# Reading a nanobody interface, step by step

The target, a tail assembly chaperone or one domain of it: MTDQPVTEAQPGPKYPHVYVQLTGQDGNAFMVMGLVQRALREAGASKEELDAYLAESMSGDYENLLRVAASWVEVG

The starting binder, a nanobody of 123 residues: QVQLQESGGGLVQAGGSLRLSCAASGRTSSLLITGWFRQAPGKEREFVTAIASTGKLTNYADSVKGRFTISRDNAKNTAYLQMNSLKPEDTAVYYCAGDRDVLGAYLGEYKYWGQGTQVTVSS

Folding the sequences together gives this model.
């Protein structure tokens, strides 16, 4: 048995293999929210998960929107 | 099964103000995002502003930032567009739009549209 170095586990996004590129010229909040919504839907997220994502995204400002996006998917 | 009705358009001198209203009726829980678009004759319809149903996220086209303000009154299911410092270039038919599908709304493909209200800004 090989003993590997252990790094601290960090919470990853709920869908760590779903990637959304947020690079754009104007950083439109509804573009960000819509791209993640579609990516989650295509990955098979449940209606309950999609509703939770949308509610979390709309609960605060733009910085909250970005934080919520990163908690659900990998963002670039 | 959502109906949107704009009101408040009219003729105004440059530098003046107007407030547009967008009243929603029907299954309004289907509206997560409400936006305003405008179209001048011979031009493509363009995005003006949008607001999330919570009122906490807004976005504005660069051409209207600092002059236009979008707001909501959720008790009345109504969105407002306050337009200040109007310019002749703001002359257009203004459309209210709404959707639950945020990606479609980002692409300007809102499911529900009002009939439009004319705003004319004379020099």
């Amino acid at each position: 048995m090989t003993d590997q170095p252990v790094t601290e586990a960090q919470p990853g996004p709920k869908y760590p293999h779903v990637y959304v590129q947020l690079t754009g010229q104007d950083g439109n909040a509804f573009m960000v929210m819509g791209l993640v919504q579609r990516a989650l839907r295509e990955a098979g997220a449940s209606k309950e998960e999609l509703d939770a994502y949308l509610a979390e995204s709309m609960s605060g400002d733009y910085e909250n929107l970005l934080r919520v996006a990163a908690s659900w998917v990998e963002v670039g | 099964q959502v109906q949107l009705q704009e009101s408040g358009g009219g003729l105004v001198q440059a530098g003046g103000s107007l407030r547009l209203s967008c009243a929603a009726s029907g299954r309004t829980s289907s509206l997560l995002i409400t936006g305003w678009f405008r179209q001048a004759p011979g031009k493509e319809r363009e995005f003006v502003t949008a607001i999330a149903s919570t009122g906490k996220l807004t976005n504005y086209a660069d051409s209207v930032k600092g002059r236009f303000t979008i707001s909501r009154d959720n008790a009345k299911n109504t969105a407002y567009l306050q337009m200040n410092s109007l310019k002749p270039e703001d002359t257009a038919v203004y459309y209210c739009a709404g959707d639950r599908d945020v990606l479609g709304a980002y692409l300007g493909e809102y499911k529900y549209w009002g009939q439009g209200t004319q705003v004319t800004v004379s020099s």

The site is largely helical. One target stretch presents Phe30, Met31, Met33, Gly34, Gln37 and Arg38; another brings Asp51, Leu54 and Met58, leading into a turn at Gly60 and Asp61. The binder meets them mainly with its CDR2 and CDR3 loops.

Nothing here was measured: every structure and outcome is a computer prediction. Each step mutates the parent sequence, meaning the best design so far. Numbering runs sequentially along each chain rather than by an antibody scheme, and residues are the binder's unless assigned to the target.

## Around target Phe30 and Met58

In CDR1, Leu32 grazes target Leu54 and Met58; in CDR3, Arg100 forms a salt bridge with target Asp51. Is L32M/R100L an improvement or a regression?

Prediction: neither; it performs on par, and the parent stays. Met32 rests against target Leu54, while Leu100 finds no lasting partner. The salt bridge may be dispensable, or the methionine may offset its loss.

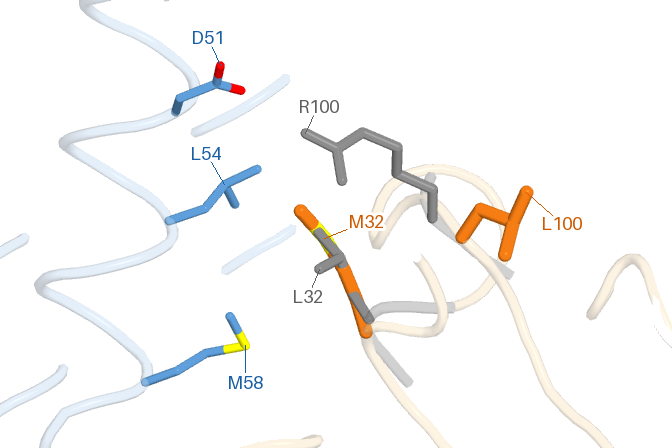
L32M/R100L beside target Asp51, Leu54 and Met58, with old side chains gray, new ones orange and target residues blue. Dashes in these pictures mark polar contacts in a single prediction; some don't hold up in repeat predictions, and the text doesn't count them.

Leu57 lies against target Phe30 and Asp61, and Leu103 against target Gly34 and Arg38. Does L57P/L103F tend to improve or spoil binding?

Prediction: it tends to spoil it. No reliable arrangement of the complex emerges, so there are no new contacts to read. Proline may distort CDR2, but either mutation could be responsible.

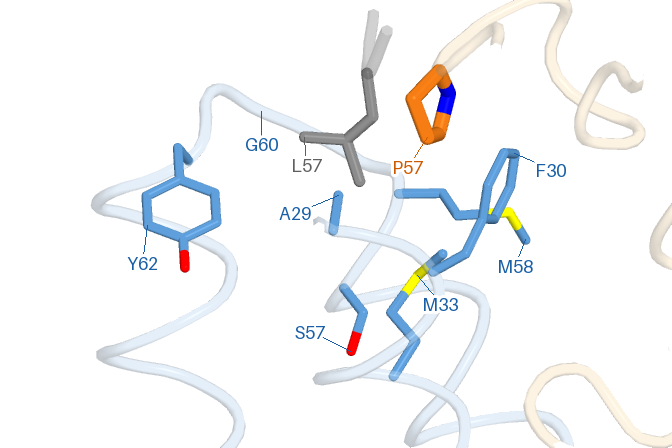
L57P near target Phe30, Met58 and Tyr62.

Ala52 touches target Phe30 and Met58, and Tyr106 covers target Met31. Does A52P/Y106S strengthen binding?

Prediction: no, binding gets weaker. Again the binder cannot be placed with confidence. Proline could strain CDR2, and serine offers the methionine little nonpolar surface.

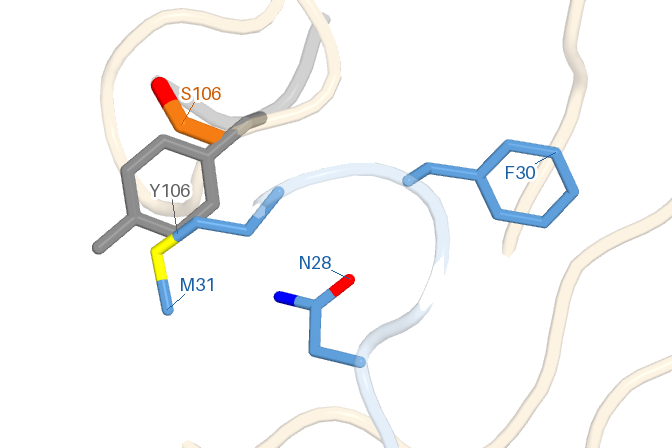
Y106S near target Asn28, Phe30 and Met31.

Ala52 and Leu57 both border target Phe30. Does A52P/L57N undermine what the parent does well?

Prediction: yes, it does, and the docking remains uncertain. A52P is shared with the previous step, making it a suspect, though polar asparagine may also suit the aromatic ring poorly.

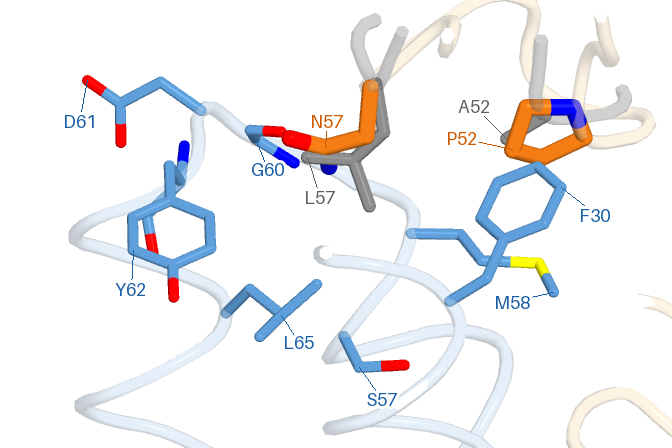
A52P/L57N near target Phe30, Met58 and Asp61.

## The face of the Phe30 helix

Val102 contacts target Phe30, Met33, Gly34 and Gln37, and its backbone hydrogen-bonds to that glutamine. Tyr106 meets target Met31. How does V102P/Y106P affect complex formation?

Prediction: it is strongly favoured, and this becomes the parent. Pro102 keeps target Met33, Gly34 and Gln37 but loses Phe30 and the hydrogen bond; Pro106 touches target Phe30 as well as Met31. Proline rings restrict the backbone, so the pair may hold CDR3 in a shape that fits the helix. Their individual shares are unknown.

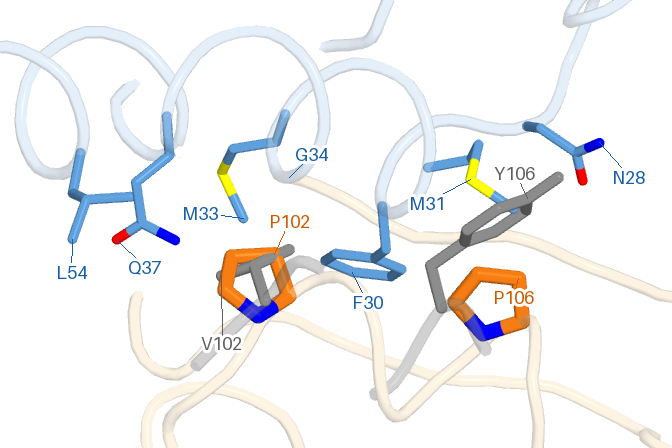
V102P/Y106P against target Phe30, Met31, Met33, Gly34 and Gln37.

Asp101 only brushes target Gln37, while Ala105 sits on target Phe30. What is the binding verdict on D101S/A105L?

Prediction: unfavourable, with weaker binding. Ser101 hydrogen-bonds to target Gln37 and Leu105 still meets Phe30. However, Pro106 leaves target Phe30 and Leu103 leaves target Leu35. The longer side chain at 105 may displace its neighbours.

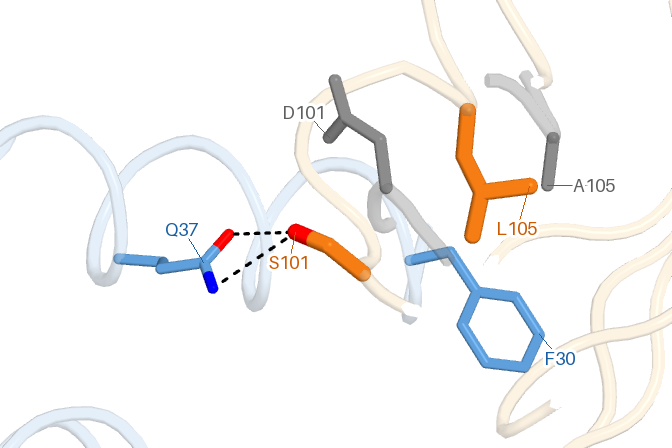
D101S/A105L beside target Phe30 and Gln37.

Ser53 skims target Met58, and Leu57 now nestles among target Ala29, Phe30, Asp61 and Leu65. Is S53G/L57F an improvement or a regression?

Prediction: a large regression. Phe57 reaches target Tyr62 but gives up Phe30, while Gly53 stays marginal. The ring may fit this recess poorly, and glycine may loosen CDR2.

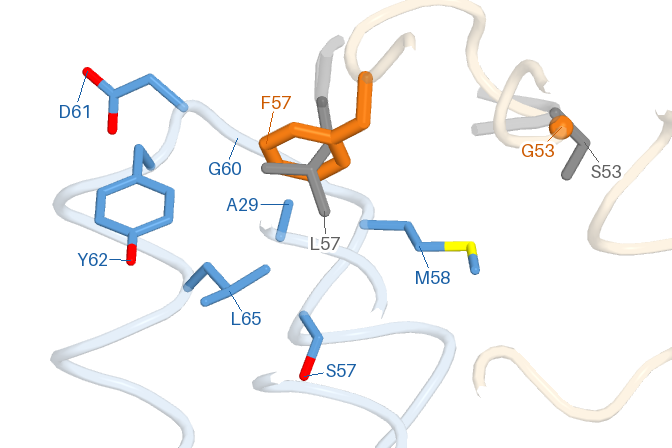
S53G/L57F near target Ala29, Met58, Asp61, Tyr62 and Leu65.

Leu103 lies along target Gly34, Leu35 and Arg38; Tyr110 has no consistent partner. Does L103Y/Y110L tend to improve or spoil binding?

Prediction: it tends to improve it, and both mutations are carried forward. Tyr103 keeps those contacts and adds target Met31, while Asn59 gains a hydrogen bond to the backbone of target Ala29. Glycine leaves room on a helix face, which a flat ring could cover well. Leu110 stays off the target, though an indirect effect remains possible.

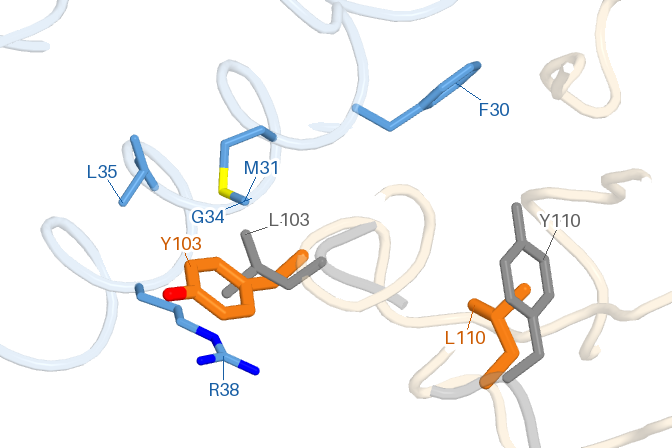
L103Y/Y110L with target Met31, Gly34, Leu35 and Arg38.

Ser53 is still at the fringe of target Met58, and Ala105 on target Phe30. Does S53H/A105V strengthen binding?

Prediction: yes, it does, giving a new parent. Both positions keep the same partners. Ile33 gains target Met58, while Ala52 loses target Phe30 and Asp101 loses a salt bridge to target Arg38. Compact valine may fill space that leucine overfills, but the contacts do not clearly explain the gain.

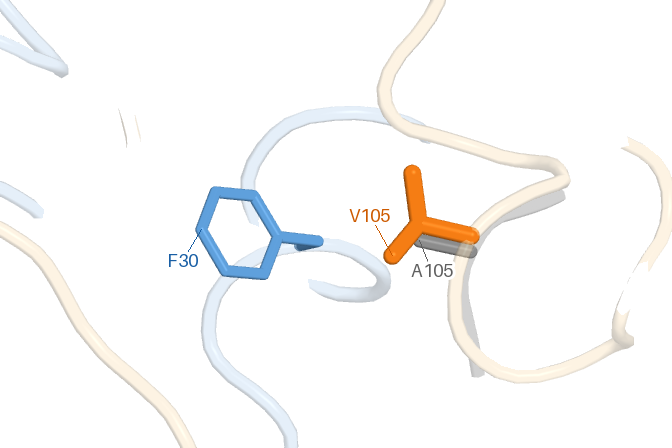
A105V beside target Phe30.

Ala52 touches target Met58. Asn59 lies against target Asn28, Ala29 and Phe30, hydrogen-bonding to the Ala29 backbone. Does A52I/N59D undermine the parent's fit?

Prediction: yes, severely. Ile52 adds target Phe30, but Leu57 loses it. Asp59 hydrogen-bonds to target Asn28 and abandons Ala29. Extra bulk at 52 may crowd CDR2, and aspartate cannot donate a hydrogen bond as asparagine's amide can.

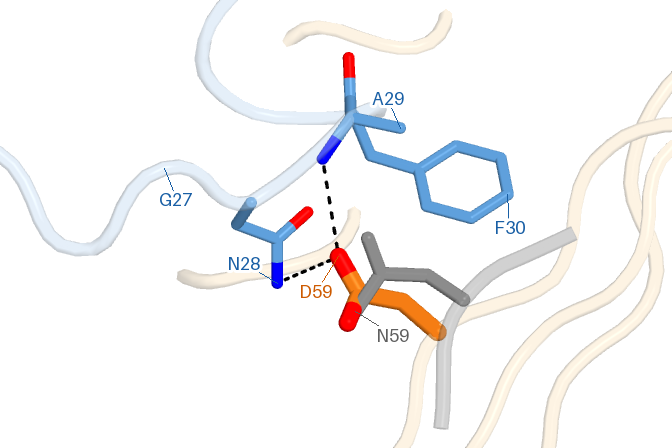
N59D near target Asn28, Ala29 and Phe30.

Pro102 now sits among target Phe30, Met33, Gly34 and Leu54, with Leu107 on target Met31. What does P102F/L107Y do to complex formation?

Prediction: it is strongly disfavoured. Phe102 reaches target Met58 and makes a backbone hydrogen bond to Gln37, but leaves Gly34. Tyr107 keeps target Met31. Ile33 loses target Met58 and Asn59 loses target Ala29, suggesting that the large ring disturbs the surrounding fit.

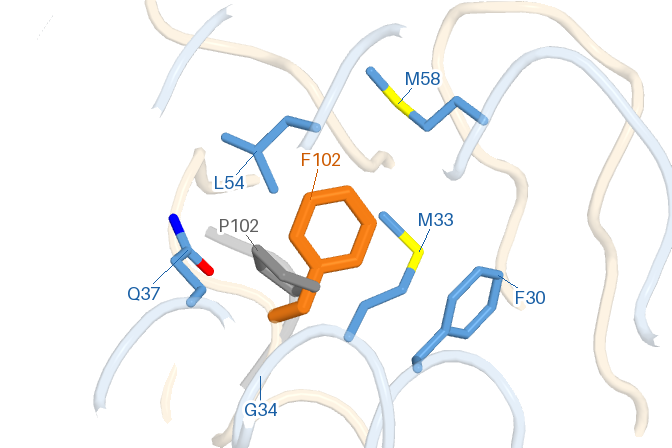
P102F among target Phe30, Met33, Gln37, Leu54 and Met58.

Pro102 and Leu107 start from those same contacts. What is the binding verdict on P102A/L107Y?

Prediction: unfavourable, with weaker binding, though less so than with phenylalanine. Ala102 retains only target Met33, plus a backbone hydrogen bond to Gln37, and probably underfills the space. Tyr107 still meets target Met31; being present in both variants, it may contribute to both losses.

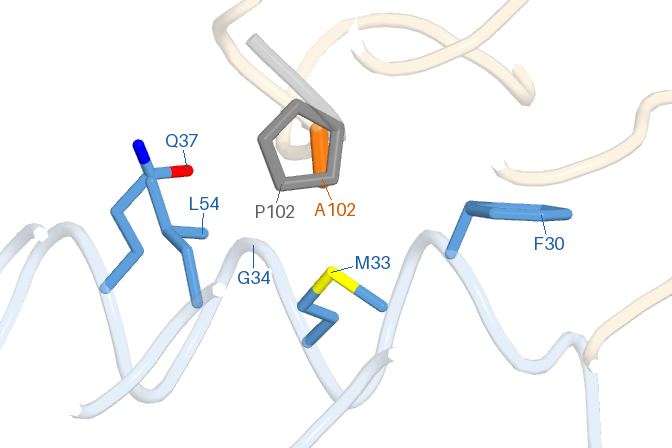
P102A near target Phe30, Met33, Gly34 and Gln37.

## The Gly60 turn and the flanks of the helices

Lys56 runs along target Ser59 and Gly60, and Leu57 meets target Ala29, Phe30 and Asp61. Is K56Q/L57S an improvement or a regression?

Prediction: a large regression, with no dependable binding arrangement. Serine removes nonpolar bulk beside target Phe30, and glutamine removes a positive charge near target Asp61. Either could matter.

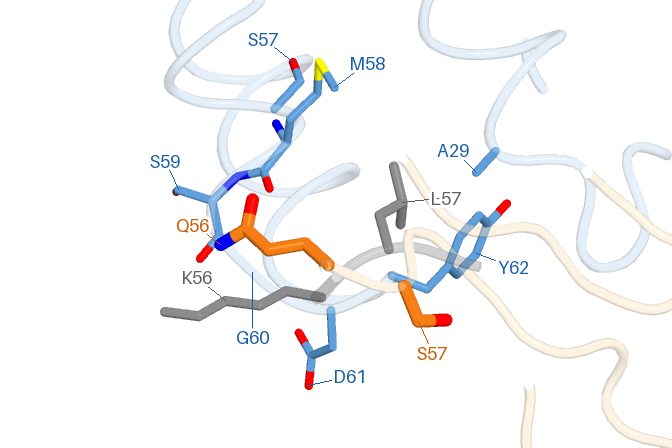
K56Q/L57S near target Ser59, Gly60 and Asp61.

Pro102 spans target Phe30, Met33, Gly34 and Leu54, while Pro106 covers target Asn28, Phe30 and Met31. Does P102V/P106G tend to improve or spoil binding?

Prediction: it tends to spoil it badly. Val102 shifts toward target Gln37, losing Phe30 and Leu54, and Gly106 makes no stable contact. Arg100 also loses its salt bridge. This fits the idea that the prolines supply both shape and surface.

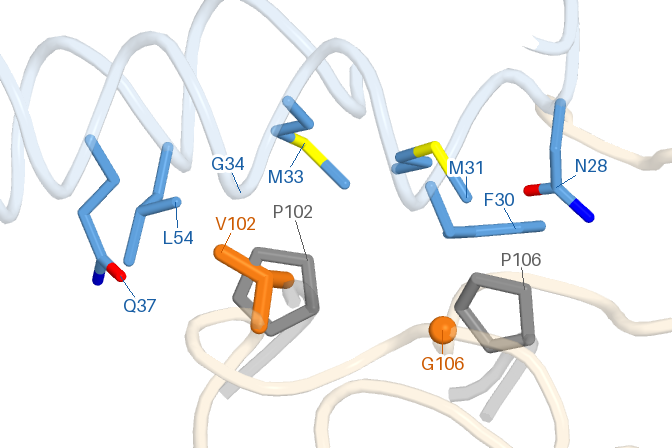
P102V/P106G near target Phe30, Met31, Met33 and Gln37.

Lys56 lines the target's turn at Ser59 and Gly60, beside Leu57 on target Ala29, Phe30 and Asp61. Does K56H/L57I strengthen binding?

Prediction: no, binding gets much weaker. His56 keeps the same partners, Ile57 trades target Ala29 for Leu65, and Asn59 loses Ala29 too. Isoleucine branches closer to the backbone than leucine, so shape may count alongside hydrophobicity, although the lost lysine charge could also contribute.

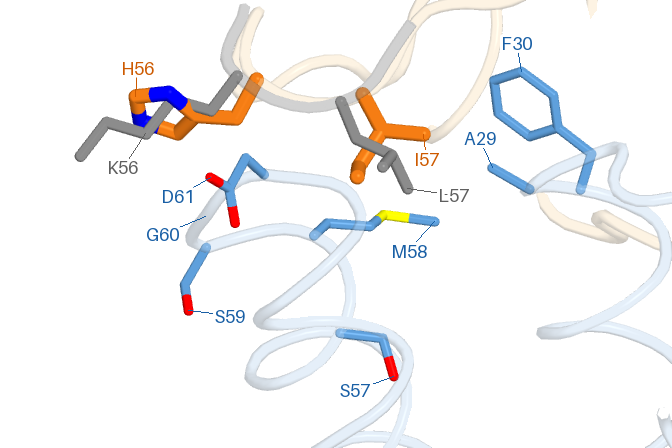
K56H/L57I near target Ala29, Phe30, Ser59, Gly60 and Asp61.

Ile51 just brushes target Phe30, and Tyr103 covers target Met31, Gly34, Leu35 and Arg38. Does I51Y/Y103D undermine what the parent does well?

Prediction: yes, severely. Tyr51 stays peripheral and Asp103 holds no contact, despite the nearby arginine. The binder shifts, taking Leu57, Asn59 and Pro102 off target Phe30. This patch seems to need broad coverage more than a complementary charge, though Tyr51 may also disturb the loop.

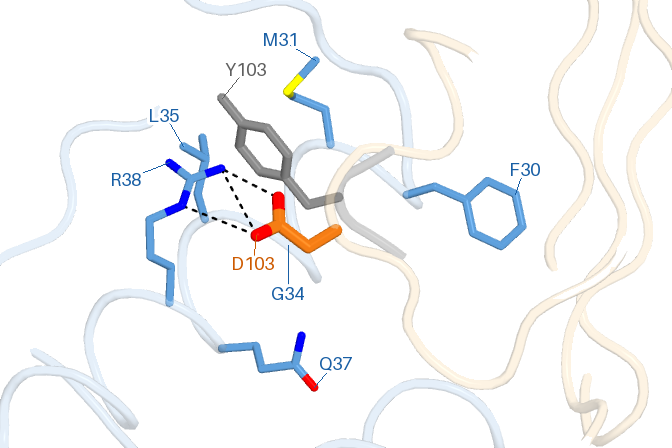
Y103D near target Met31, Gly34, Leu35 and Arg38.

Leu32 rests on target Met58. Arg100 pairs with target Asp51 but also lies near the like charge of target Lys47. How does L32F/R100D affect complex formation?

Prediction: it is strongly disfavoured. Phe32 only skims target Met33 and Met58, Asp100 has no regular partner, and the binder moves. Since neutral leucine was tolerated at 100 earlier, repulsion from target Asp51 or the bulk of Phe32 seems a likelier cause than the missing salt bridge alone.

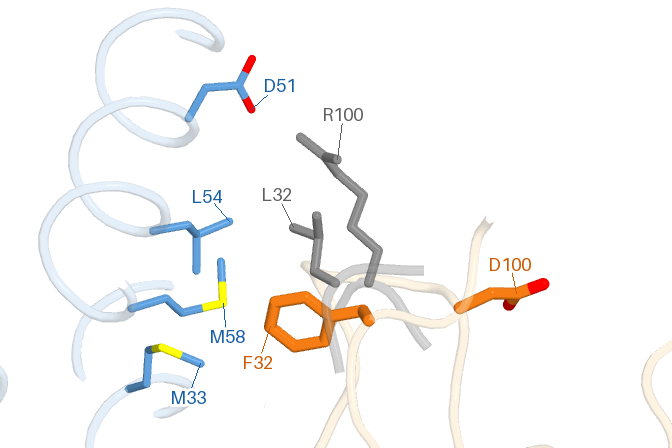
L32F/R100D near target Met33, Asp51, Leu54 and Met58.

Lys56 contacts target Ser59 and Gly60; Pro106 contacts target Asn28, Phe30 and Met31. What is the binding verdict on K56S/P106L?

Prediction: unfavourable, with much weaker binding. Ser56 hydrogen-bonds to the backbone of target Met58 and Gly60, but Leu106 retains only target Asn28, and Leu57 slips off Phe30. The new hydrogen bonds apparently cannot repay the lost nonpolar contact.

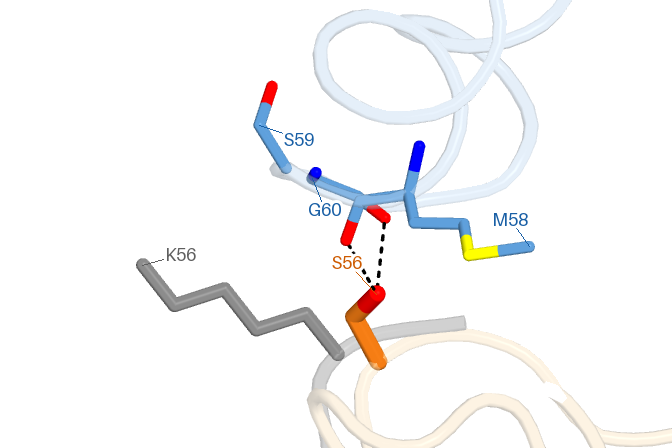
K56S beside target Met58, Ser59 and Gly60.

Lys56 lies on target Ser59 and Gly60, and Asn59 on target Asn28, Ala29 and Phe30. Is K56R/N59R an improvement or a regression?

Prediction: a regression. Arg56 keeps only target Gly60. Arg59 hydrogen-bonds to the backbone of target Gly27 in place of Ala29, and Leu57 loses target Phe30. The longer side chains may pull CDR2 out of position.

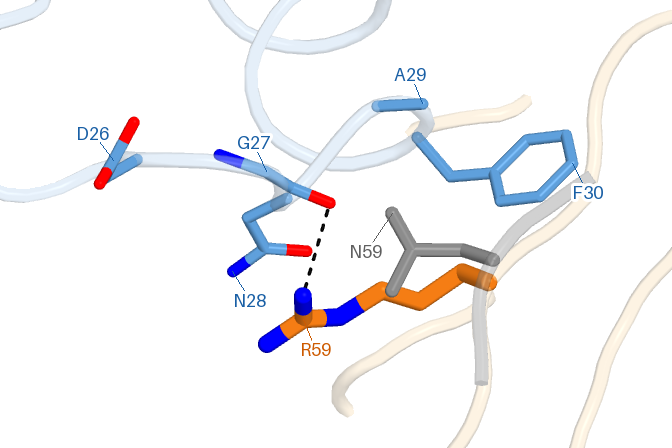
N59R near target Gly27, Asn28, Ala29 and Phe30.

## What this target wants

The best design carries S53H/V102P/L103Y/A105V/Y106P/Y110L and is predicted to bind far better than the start, with a confidently modelled interface.

Its sequence: QVQLQESGGGLVQAGGSLRLSCAASGRTSSLLITGWFRQAPGKEREFVTAIAHTGKLTNYADSVKGRFTISRDNAKNTAYLQMNSLKPEDTAVYYCAGDRDPYGVPLGELKYWGQGTQVTVSS

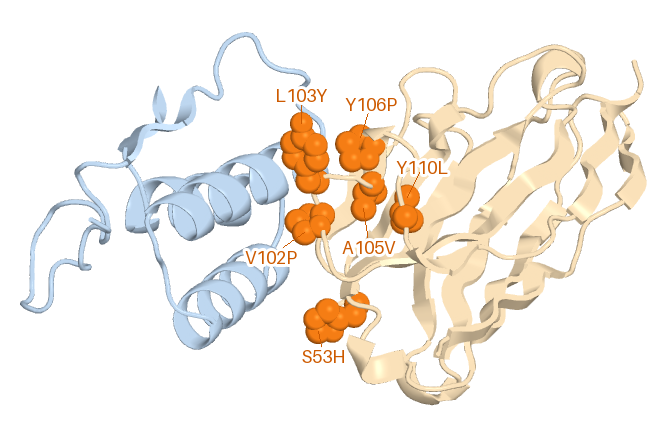
The whole final complex, with the target pale blue, the binder pale orange and side chains that differ from the start as orange spheres.

The predictions favour a close, mostly nonpolar fit around target Phe30, supplied by Ile33, Ala50, Leu57, Asn59, Pro102, Val105 and Pro106. In CDR3 they favour prolines at 102 and 106, compact valine at 105, and tyrosine at 103 across target Met31, Gly34, Leu35 and Arg38. In CDR2 they favour a small residue at 52, lysine along the turn at 56, leucine at 57, and asparagine at 59 for the backbone of target Ala29. Target Met58 is held by Leu32, Ile33, Ala52 and Thr54.

They discourage proline at 52 or 57, aspartate at 59, 100 or 103, and trading nonpolar contact for an extra hydrogen bond. Because the mutations come in pairs, these preferences are inferences about individual positions. Their common theme is that a side chain should suit its own patch without pushing its neighbours off target Phe30 and Ala29.